A tryptophan on one of its helices, with an arginine on either side, marked the site studied on the target, a helix-turn-helix domain-containing protein from Streptomycetaceae. The binder was a nanobody (VHH), numbered here sequentially rather than by an antibody scheme. No experiment underlies the structures or binding outcomes; all were computed.

Target sequence: MKAARQATVDEVLSSAEVCKQYPLFRNPQALAELRWRGTGPDYIKTHPGRSGRVYYRRSAIERWLDERTVSGGAAA

Starting nanobody: QLQLVESGGGLVQAGGSMRLSCAASGSIIGYIMGWHRQAPGKQRELVAEIFHDGTKYDDSVKGRFTISRDNTKNTVYLQMNSLKVEDTAVYYCARFDPDGDDFDYWGQGTQVTVSS

Predicted structure:
């Protein structure tokens, strides 16, 4: 049956779009701080260095969230 | 246009200390502020950055240099201790928008010369 994978396109989102869809990121500056510290989701730069625009694949955001998800009921 | 003006450079003996200042004509809040340096015949290299409460340093200056900022004065500082001859360079202040591809803003630089 259907692929849940729904062929879902792995969207490319601006920082503002990420914040709208994932409110845990209060604003684009919160994402920028995570990038600068090296503790945030993987991102895309349109140009090398500091002059490029930043975008995120949805899958990168989701993976970052998964990595930080604490099991509520996991037992040893 | 944002203006960044460095000051505090000069001649100092090895082992000495010096503090550089960078006065900005506009807000530095929400930006990466940094110090770079360029020795004669070499490429400009990053020395230190400050963003919010975090700092980063080139390995060659860790433990000797401290970057800081005073947001109420729109000023960034570089405290340089235990100076070495190889620290001789023109030191530049820079402001970068961490989320955009807007212009890089650079000061005109201040010369630091460390004599043996």
């Amino acid at each position: 049956m259907k692929a849940a994978r729904q062929a879902t396109v792995d969207e490319v989102l601006s920082s503002a779009e990420v914040c709208k869809q994932y409110p845990l990121f209060r604003n684009p500056q919160a994402l920028a701080e995570l990038r600068w510290r090296g503790t945030g989701p993987d991102y895309i730069k349109t140009h090398p260095g500091r002059s490029g625009r930043v975008y995120y694949r949805r899958s990168a955001i989701e993976r970052w969230l998964d990595e930080r998800t604490v099991s509520g009921g996991a037992a040893a | 246009q944002l203006q960044l003006v460095e000051s505090g450079g000069g001649l100092v003996q090895a082992g000495g200390s010096m503090r550089l200042s960078c006065a900005a004509s506009g807000s530095i809040i929400g930006y990466i502020m940094g110090w770079h340096r360029q020795a004669p015949g070499k490429q400009r290299e990053l020395v230190a950055e400050i963003f919010h409460d975090g700092t980063k340093y080139d390995d060659s200056v860790k433990g000797r240099f401290t970057i800081s900022r005073d947001n109420t004065k729109n000023t960034v500082y570089l405290q340089m201790n235990s100076l070495k001859v190889e620290d001789t360079a023109v030191y530049y202040c820079a402001r970068f928008d961490p989320d955009g591809d807007d212009f890089d803003y650079w000061g005109q630089g201040t010369q630091v010369t460390v004599s043996s």

In the starting model, binder residues from CDR1 and CDR2 gathered around target Trp36, while aspartates in CDR3 formed salt bridges with target Arg35 and Arg53. Each step made replacements in the best design so far and was judged against it.

Step 1 introduced T55E/K56S in CDR2. Binder Thr55 grazed target Trp36, whereas Lys56 lay against that residue and hydrogen-bonded to its backbone. The variant was predicted to bind worse and was set aside. It could not be placed reliably on the target. Serine was plausibly too short to stand in for lysine, although the added glutamate may also have contributed.

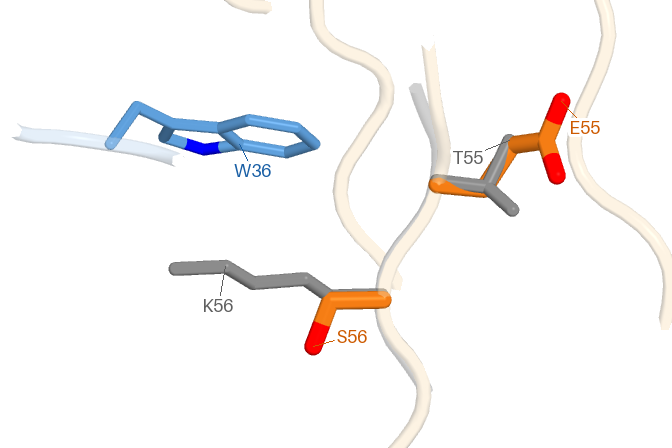
T55E/K56S near target Trp36, with the variant laid onto the earlier pose, old side chains in gray, new ones in orange and target residues in blue. In every panel, a dashed line is a polar contact in that particular model; the description keeps to bonds found in a majority of the models.

Step 2 tested K56R/D101S, changing the same lysine at target Trp36 along with binder Asp101, which rested on target Arg53 and formed a salt bridge with it. Predicted binding was weaker than for the best design so far. No dependable pose emerged, so neither the loss of the acid nor the broader head of arginine could be singled out.

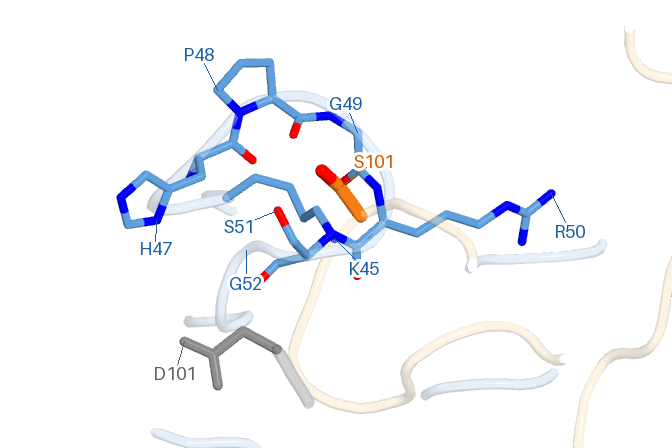
D101S near target Lys45, Gly49 and Arg50, with the variant laid onto the earlier pose.

Step 3, F51Y, added a hydroxyl to binder Phe51, a CDR2 residue lying against target Ala32, Glu33 and Trp36. The computed strength of the interaction was about the same, and the starting design was retained. The pose shifted, with Tyr51 touching target Glu33 and hydrogen-bonding to Trp36. Binder Ile32 moved from target Trp36 to Gln29 and Glu33, and binder Glu49 lost its bonds to target Trp36 and Arg50. Gains and losses apparently cancelled.

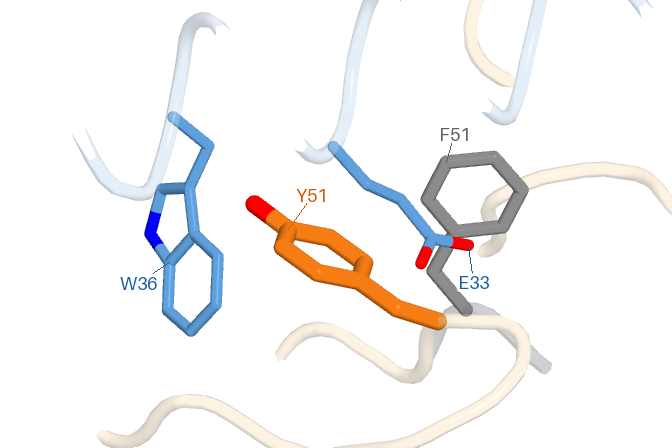
F51Y beside target Glu33 and Trp36, with the old binder laid onto the new pose.

Step 4, F51A/D102E, removed that ring from the target helix and lengthened binder Asp102, a CDR3 residue without a stable contact. The variant was expected to bind far better and became the best design so far. Ala51 still touched target Glu33 and Trp36. Binder Glu102 formed a salt bridge with target Lys45, lay against Gly49 and Arg50, and hydrogen-bonded to the Arg50 backbone. Binder Tyr31 gained a hydrogen bond to target Gln29, as did the backbones of binder His52 and Asp53 to target Glu33, although binder Glu49 lost its salt bridge. Less bulk may have let CDR2 settle closer while the longer acid reached a basic loop, but the two effects were not separated.

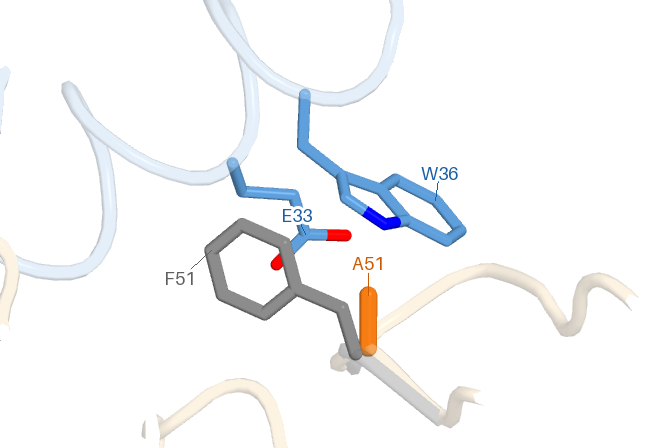
F51A beside target Glu33 and Trp36, with the old binder laid onto the new pose.

Step 5 introduced Y31V/D101S. Binder Tyr31, in CDR1, touched and hydrogen-bonded to target Gln29, and binder Asp101 now paired with target Arg35 and contacted Val54. The variant was predicted to bind worse. Val31 only brushed target Gln29, Ser101 offered target Arg35 a hydrogen bond in place of the salt bridge, and binder Glu102 lost its bond to the target backbone. Either replacement could have caused the decline.

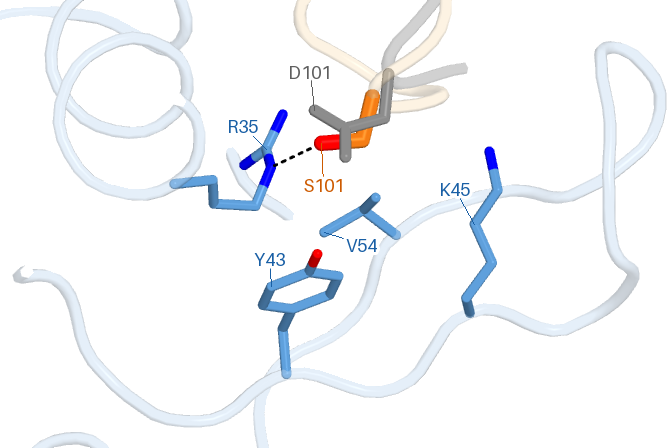
D101S among target Arg35, Tyr43, Lys45 and Val54.

Step 6 made G54L/K56Y in CDR2, where Gly54 lightly touched target Trp36 and Lys56 kept its packing and hydrogen bond there. Modelled binding was far weaker than for the best design so far, and the pose was unresolved. Two bulky side chains may have crowded the loop, and tyrosine may have been unable to reproduce the lysine's bond.

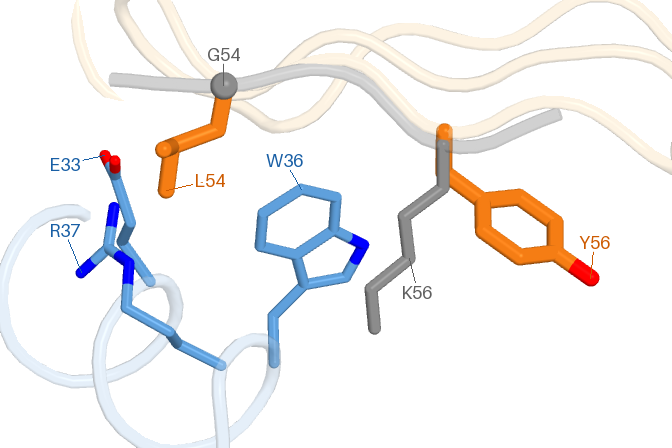
G54L/K56Y near target Glu33, Trp36 and Arg37, with the variant laid onto the earlier pose.

Step 7 tested Y31T/D104Q, replacing the tyrosine bonded to target Gln29 and a CDR3 aspartate that skimmed target Arg50. The predicted interaction was severely undermined. Thr31 made no lasting contact, while Gln104 remained as marginal as the aspartate. This suggested the missing tyrosine as a cause, though the lost negative charge could also have mattered.

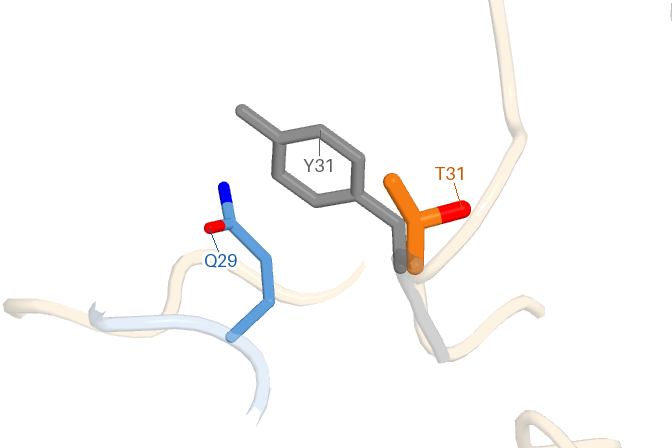
Y31T beside target Gln29.

Step 8, E49I, changed a CDR2 glutamate that both touched and hydrogen-bonded to target Trp36. The variant was expected to bind worse. Ile49 kept the packing but could not form the bond. Binder Lys56 and Tyr31 also lost their hydrogen bonds, and binder Ile32 slid from the tryptophan toward target Ala32 and Glu33. The glutamate thus seemed to help align the surrounding contacts.

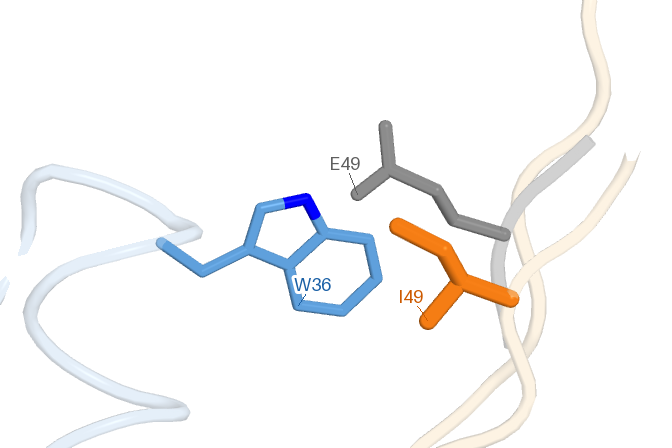
E49I beside target Trp36.

Step 9, A51D, put an acid in place of the alanine nestled against target Glu33 and Trp36. The variant was predicted to bind far worse. Its pose was uncertain, but a carboxylate here would likely have been repelled by target Glu33 and costly to bury against the tryptophan.

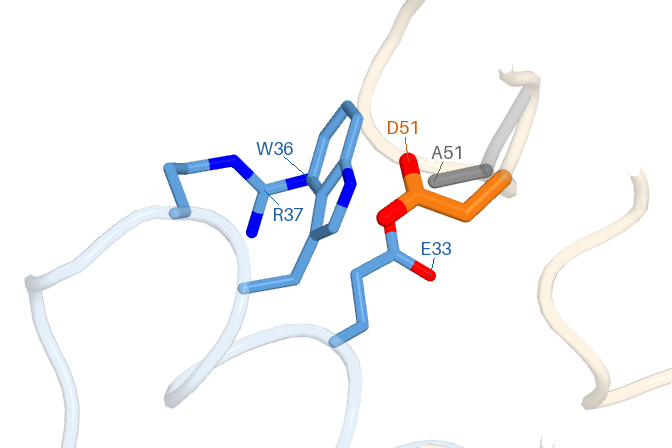
A51D near target Glu33, Trp36 and Arg37, with the variant laid onto the earlier pose.

Step 10 introduced I32E/E49L. Binder Ile32 and Glu49 both lay against target Trp36, the glutamate adding its hydrogen bond. Computed binding fell far below that of the best design so far, and no trustworthy pose was obtained. Making a nonpolar contact charged and a polar one hydrophobic plausibly mismatched the tryptophan on both counts.

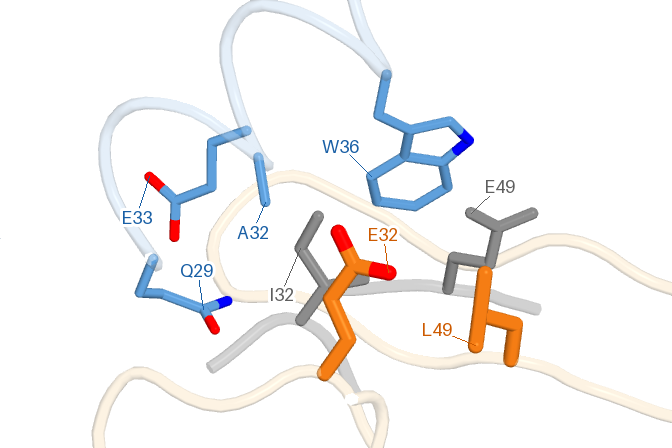
I32E/E49L near target Gln29, Ala32, Glu33 and Trp36.

Step 11 tested A51V/F103Y. Binder Ala51 touched target Glu33 and Trp36, whereas Phe103 in CDR3 had no consistent partner. The predicted interaction was reinforced, and both replacements were carried forward. Val51 kept the same neighbors, and Tyr103 still lacked a steady contact. Binder His52 hydrogen-bonded to target Glu33 and binder Asp53 formed a salt bridge with target Arg37, in place of their earlier backbone bonds, while binder Ile32 reached target Ala32. Valine may have filled the space more snugly, although an indirect effect of Tyr103 was not excluded.

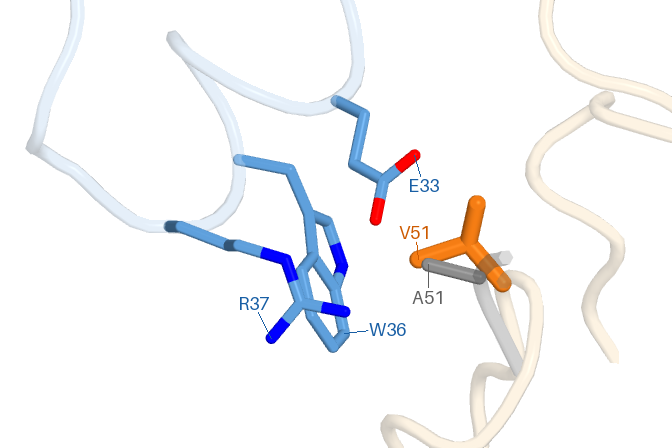
A51V beside target Glu33, Trp36 and Arg37.

Step 12 made D53Q/P98Q. Binder Asp53 held the salt bridge to target Arg37; Pro98, in CDR3, rested on target Pro28 and Gln29 and bonded through its backbone to target Arg35. The variant was expected to bind far worse. Gln53 made only backbone hydrogen bonds, to target Glu33 and Arg37, and Gln98 kept the proline's contacts except for target Gln29. Loss of the charge pair, of proline's rigidity, or of both may have been responsible.

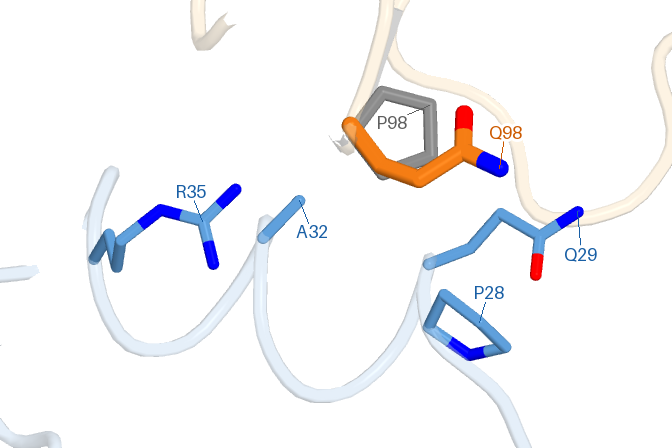
P98Q among target Pro28, Gln29, Ala32 and Arg35.

Step 13, V51F, restored the starting phenylalanine where valine touched target Glu33 and Trp36. The variant was predicted to bind far worse and could not be positioned with confidence. Made alone, this replacement supported the inference that an aromatic ring was too large for the way CDR2 now met the helix.

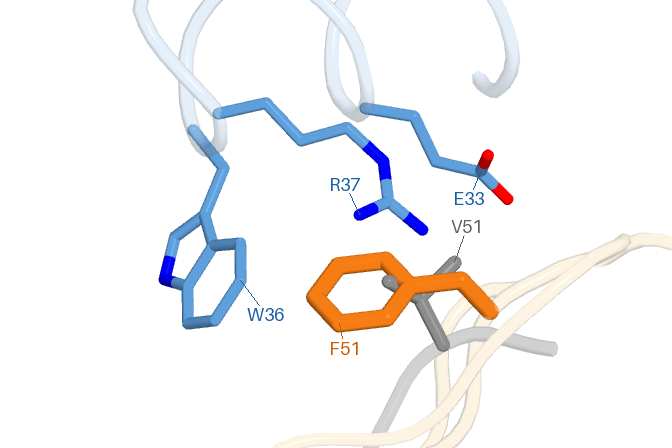
V51F beside target Glu33, Trp36 and Arg37.

Step 14 applied Y31T alone to the tyrosine that touched and hydrogen-bonded to target Gln29. Predicted binding was much weaker than for the best design so far. Thr31 still touched the glutamine but made no hydrogen bond, and binder Asp101 lost a backbone bond to target Lys45. Threonine's hydroxyl presumably lacked the reach of tyrosine's.

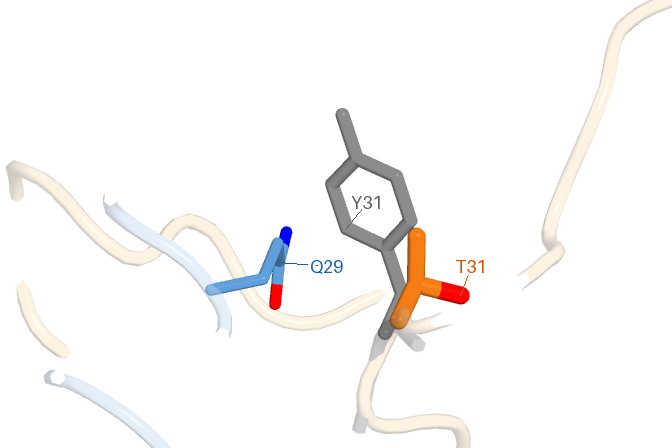
Y31T beside target Gln29.

Step 15, E49A/E102D, shortened two binder glutamates: Glu49, which touched and bonded to target Trp36, and Glu102, which lay on target Arg50 and bonded to its backbone. The modelled interaction was greatly weakened. Ala49 retained only packing, Asp102 scarcely reached target Gly49 and Arg50, and binder His52 and Asp53 lost their bonds to target Glu33 and Arg37. Both glutamates may have mattered, in unknown proportion.

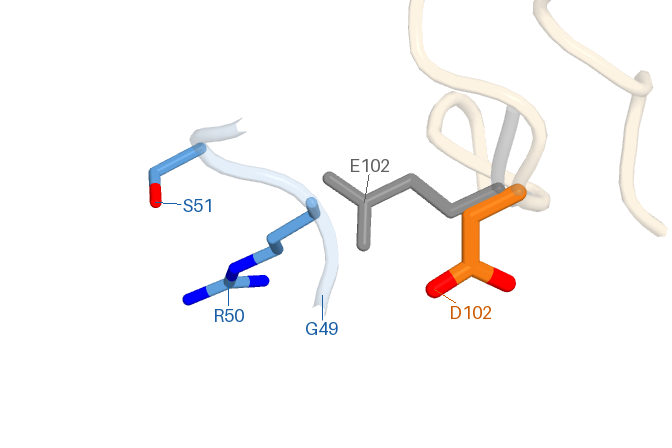
E102D beside target Gly49, Arg50 and Ser51.

Step 16, G100T, added a side chain to a CDR3 glycine whose backbone hydrogen-bonded to target Lys45. The variant was expected to bind better and became the best design so far. Thr100 made the same bond, but its neighbors rearranged. Binder Glu102 and Asp104 gained salt bridges to target Lys45 and Arg50, respectively, although Glu102 gave up its bond to the Arg50 backbone. Binder Asp101 left target Lys45 and settled against Arg35. Threonine may have restricted the loop to a shape that presented its acids more favorably.

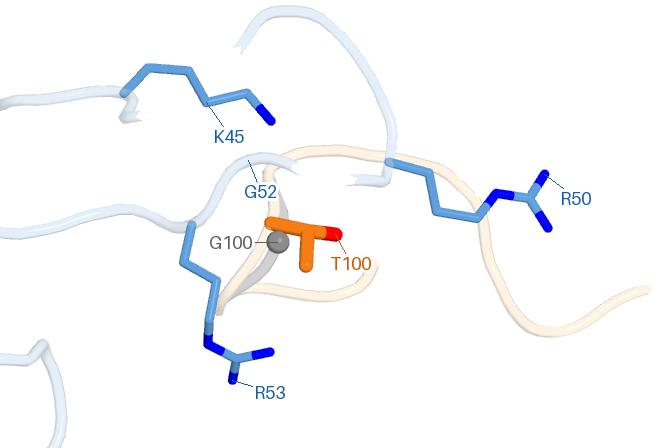
G100T among target Lys45, Arg50, Gly52 and Arg53.

Step 17 introduced D99L/T100A. Binder Asp99 formed a salt bridge with target Arg53 and a backbone-to-backbone hydrogen bond with target Val54, while Thr100 bonded to target Lys45. The variant was predicted to bind far worse. Leu99 lay against target Pro28 instead, Ala100 made only glancing contacts, and the salt bridge to target Lys45 passed from binder Glu102 to Asp101. The loop had plausibly lost both a charged anchor and some of its shape.

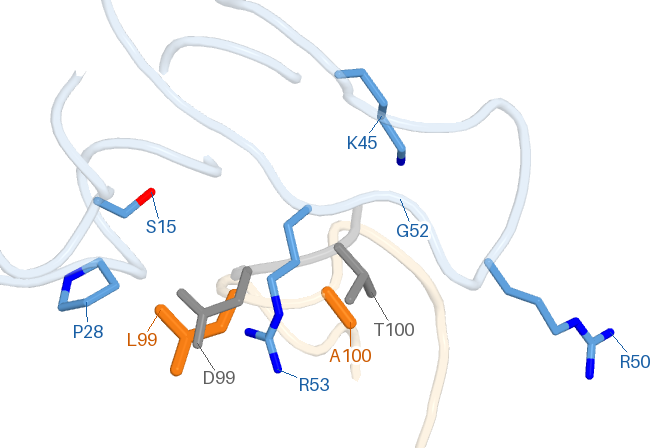
D99L/T100A near target Pro28, Lys45, Arg50 and Arg53.

Step 18, E49F, substituted an aromatic ring for the glutamate that touched and hydrogen-bonded to target Trp36. Computed binding was far weaker than for the best design so far. Phe49 contacted the tryptophan without bonding to it. Despite new backbone bonds from binder Ile32 and Tyr103, the hydrogen bonds of binder Tyr31 and Lys56 and the salt bridge of binder Asp104 disappeared. As with isoleucine, packing alone seemed unable to replace the polar contact.

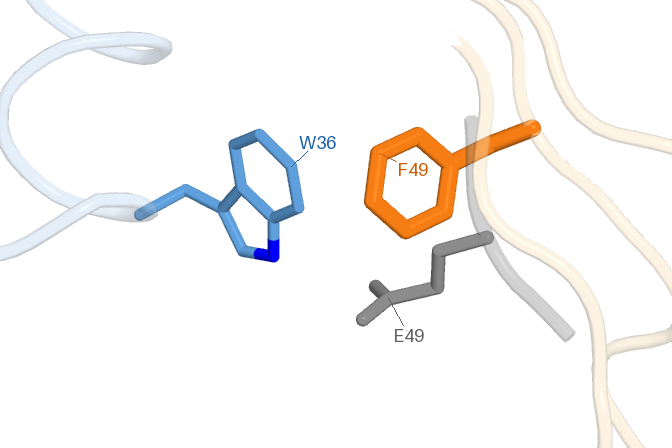
E49F beside target Trp36.

Step 19, D104E, lengthened the CDR3 aspartate that lay against target Arg50 in a salt bridge. The predicted interaction was essentially undisturbed, and the replacement was not kept. Glu104 made the same contacts, and binder His52 added packing against target Glu33. The flexible arginine could apparently accommodate either acid.

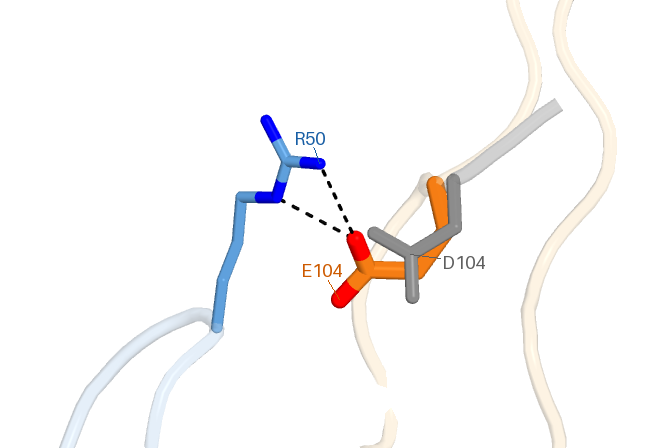
D104E beside target Arg50.

The best design overall was that of step 16, which differed from the start by F51V/G100T/D102E/F103Y. It was predicted to bind far better than the starting nanobody, and its interface was modelled with confidence.

Final nanobody: QLQLVESGGGLVQAGGSMRLSCAASGSIIGYIMGWHRQAPGKQRELVAEIVHDGTKYDDSVKGRFTISRDNTKNTVYLQMNSLKVEDTAVYYCARFDPDTDEYDYWGQGTQVTVSS

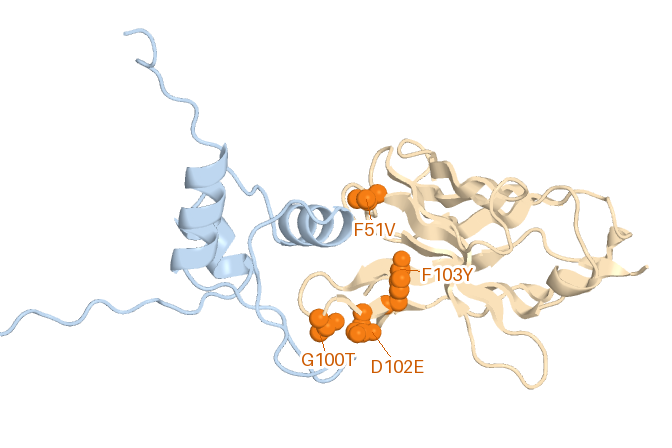
The final complex, with the target in pale blue, the binder in pale orange and side chains that differ from the start as orange spheres.

Taken together, the predictions favored a binder that surrounded target Trp36 with both packing and hydrogen bonds, supplied by nonpolar Ile32, by Glu49 and Lys56, and by a small, uncharged residue at position 51, valine in the best design. Along the same helix, they favored the long reach of binder Tyr31 toward target Gln29, with binder His52 facing target Glu33 and binder Asp53 facing target Arg37. In CDR3, they favored Pro98 and Thr100 among acids matched to the target's basic residues: binder Asp99, Asp101, Glu102 and Asp104 paired with target Arg53, Arg35, Lys45 and Arg50, respectively. Glutamate appeared to be the better length at position 102, whereas either acid served at 104.

The clearest things to avoid, each shown by a single replacement, were aspartate or phenylalanine at binder position 51, hydrophobic substitutes for Glu49, and a short side chain in place of Tyr31. Variants that replaced Lys56 or removed the charge of binder Asp53, Asp99 or Asp101 were also predicted to bind worse, though that evidence came only from paired replacements.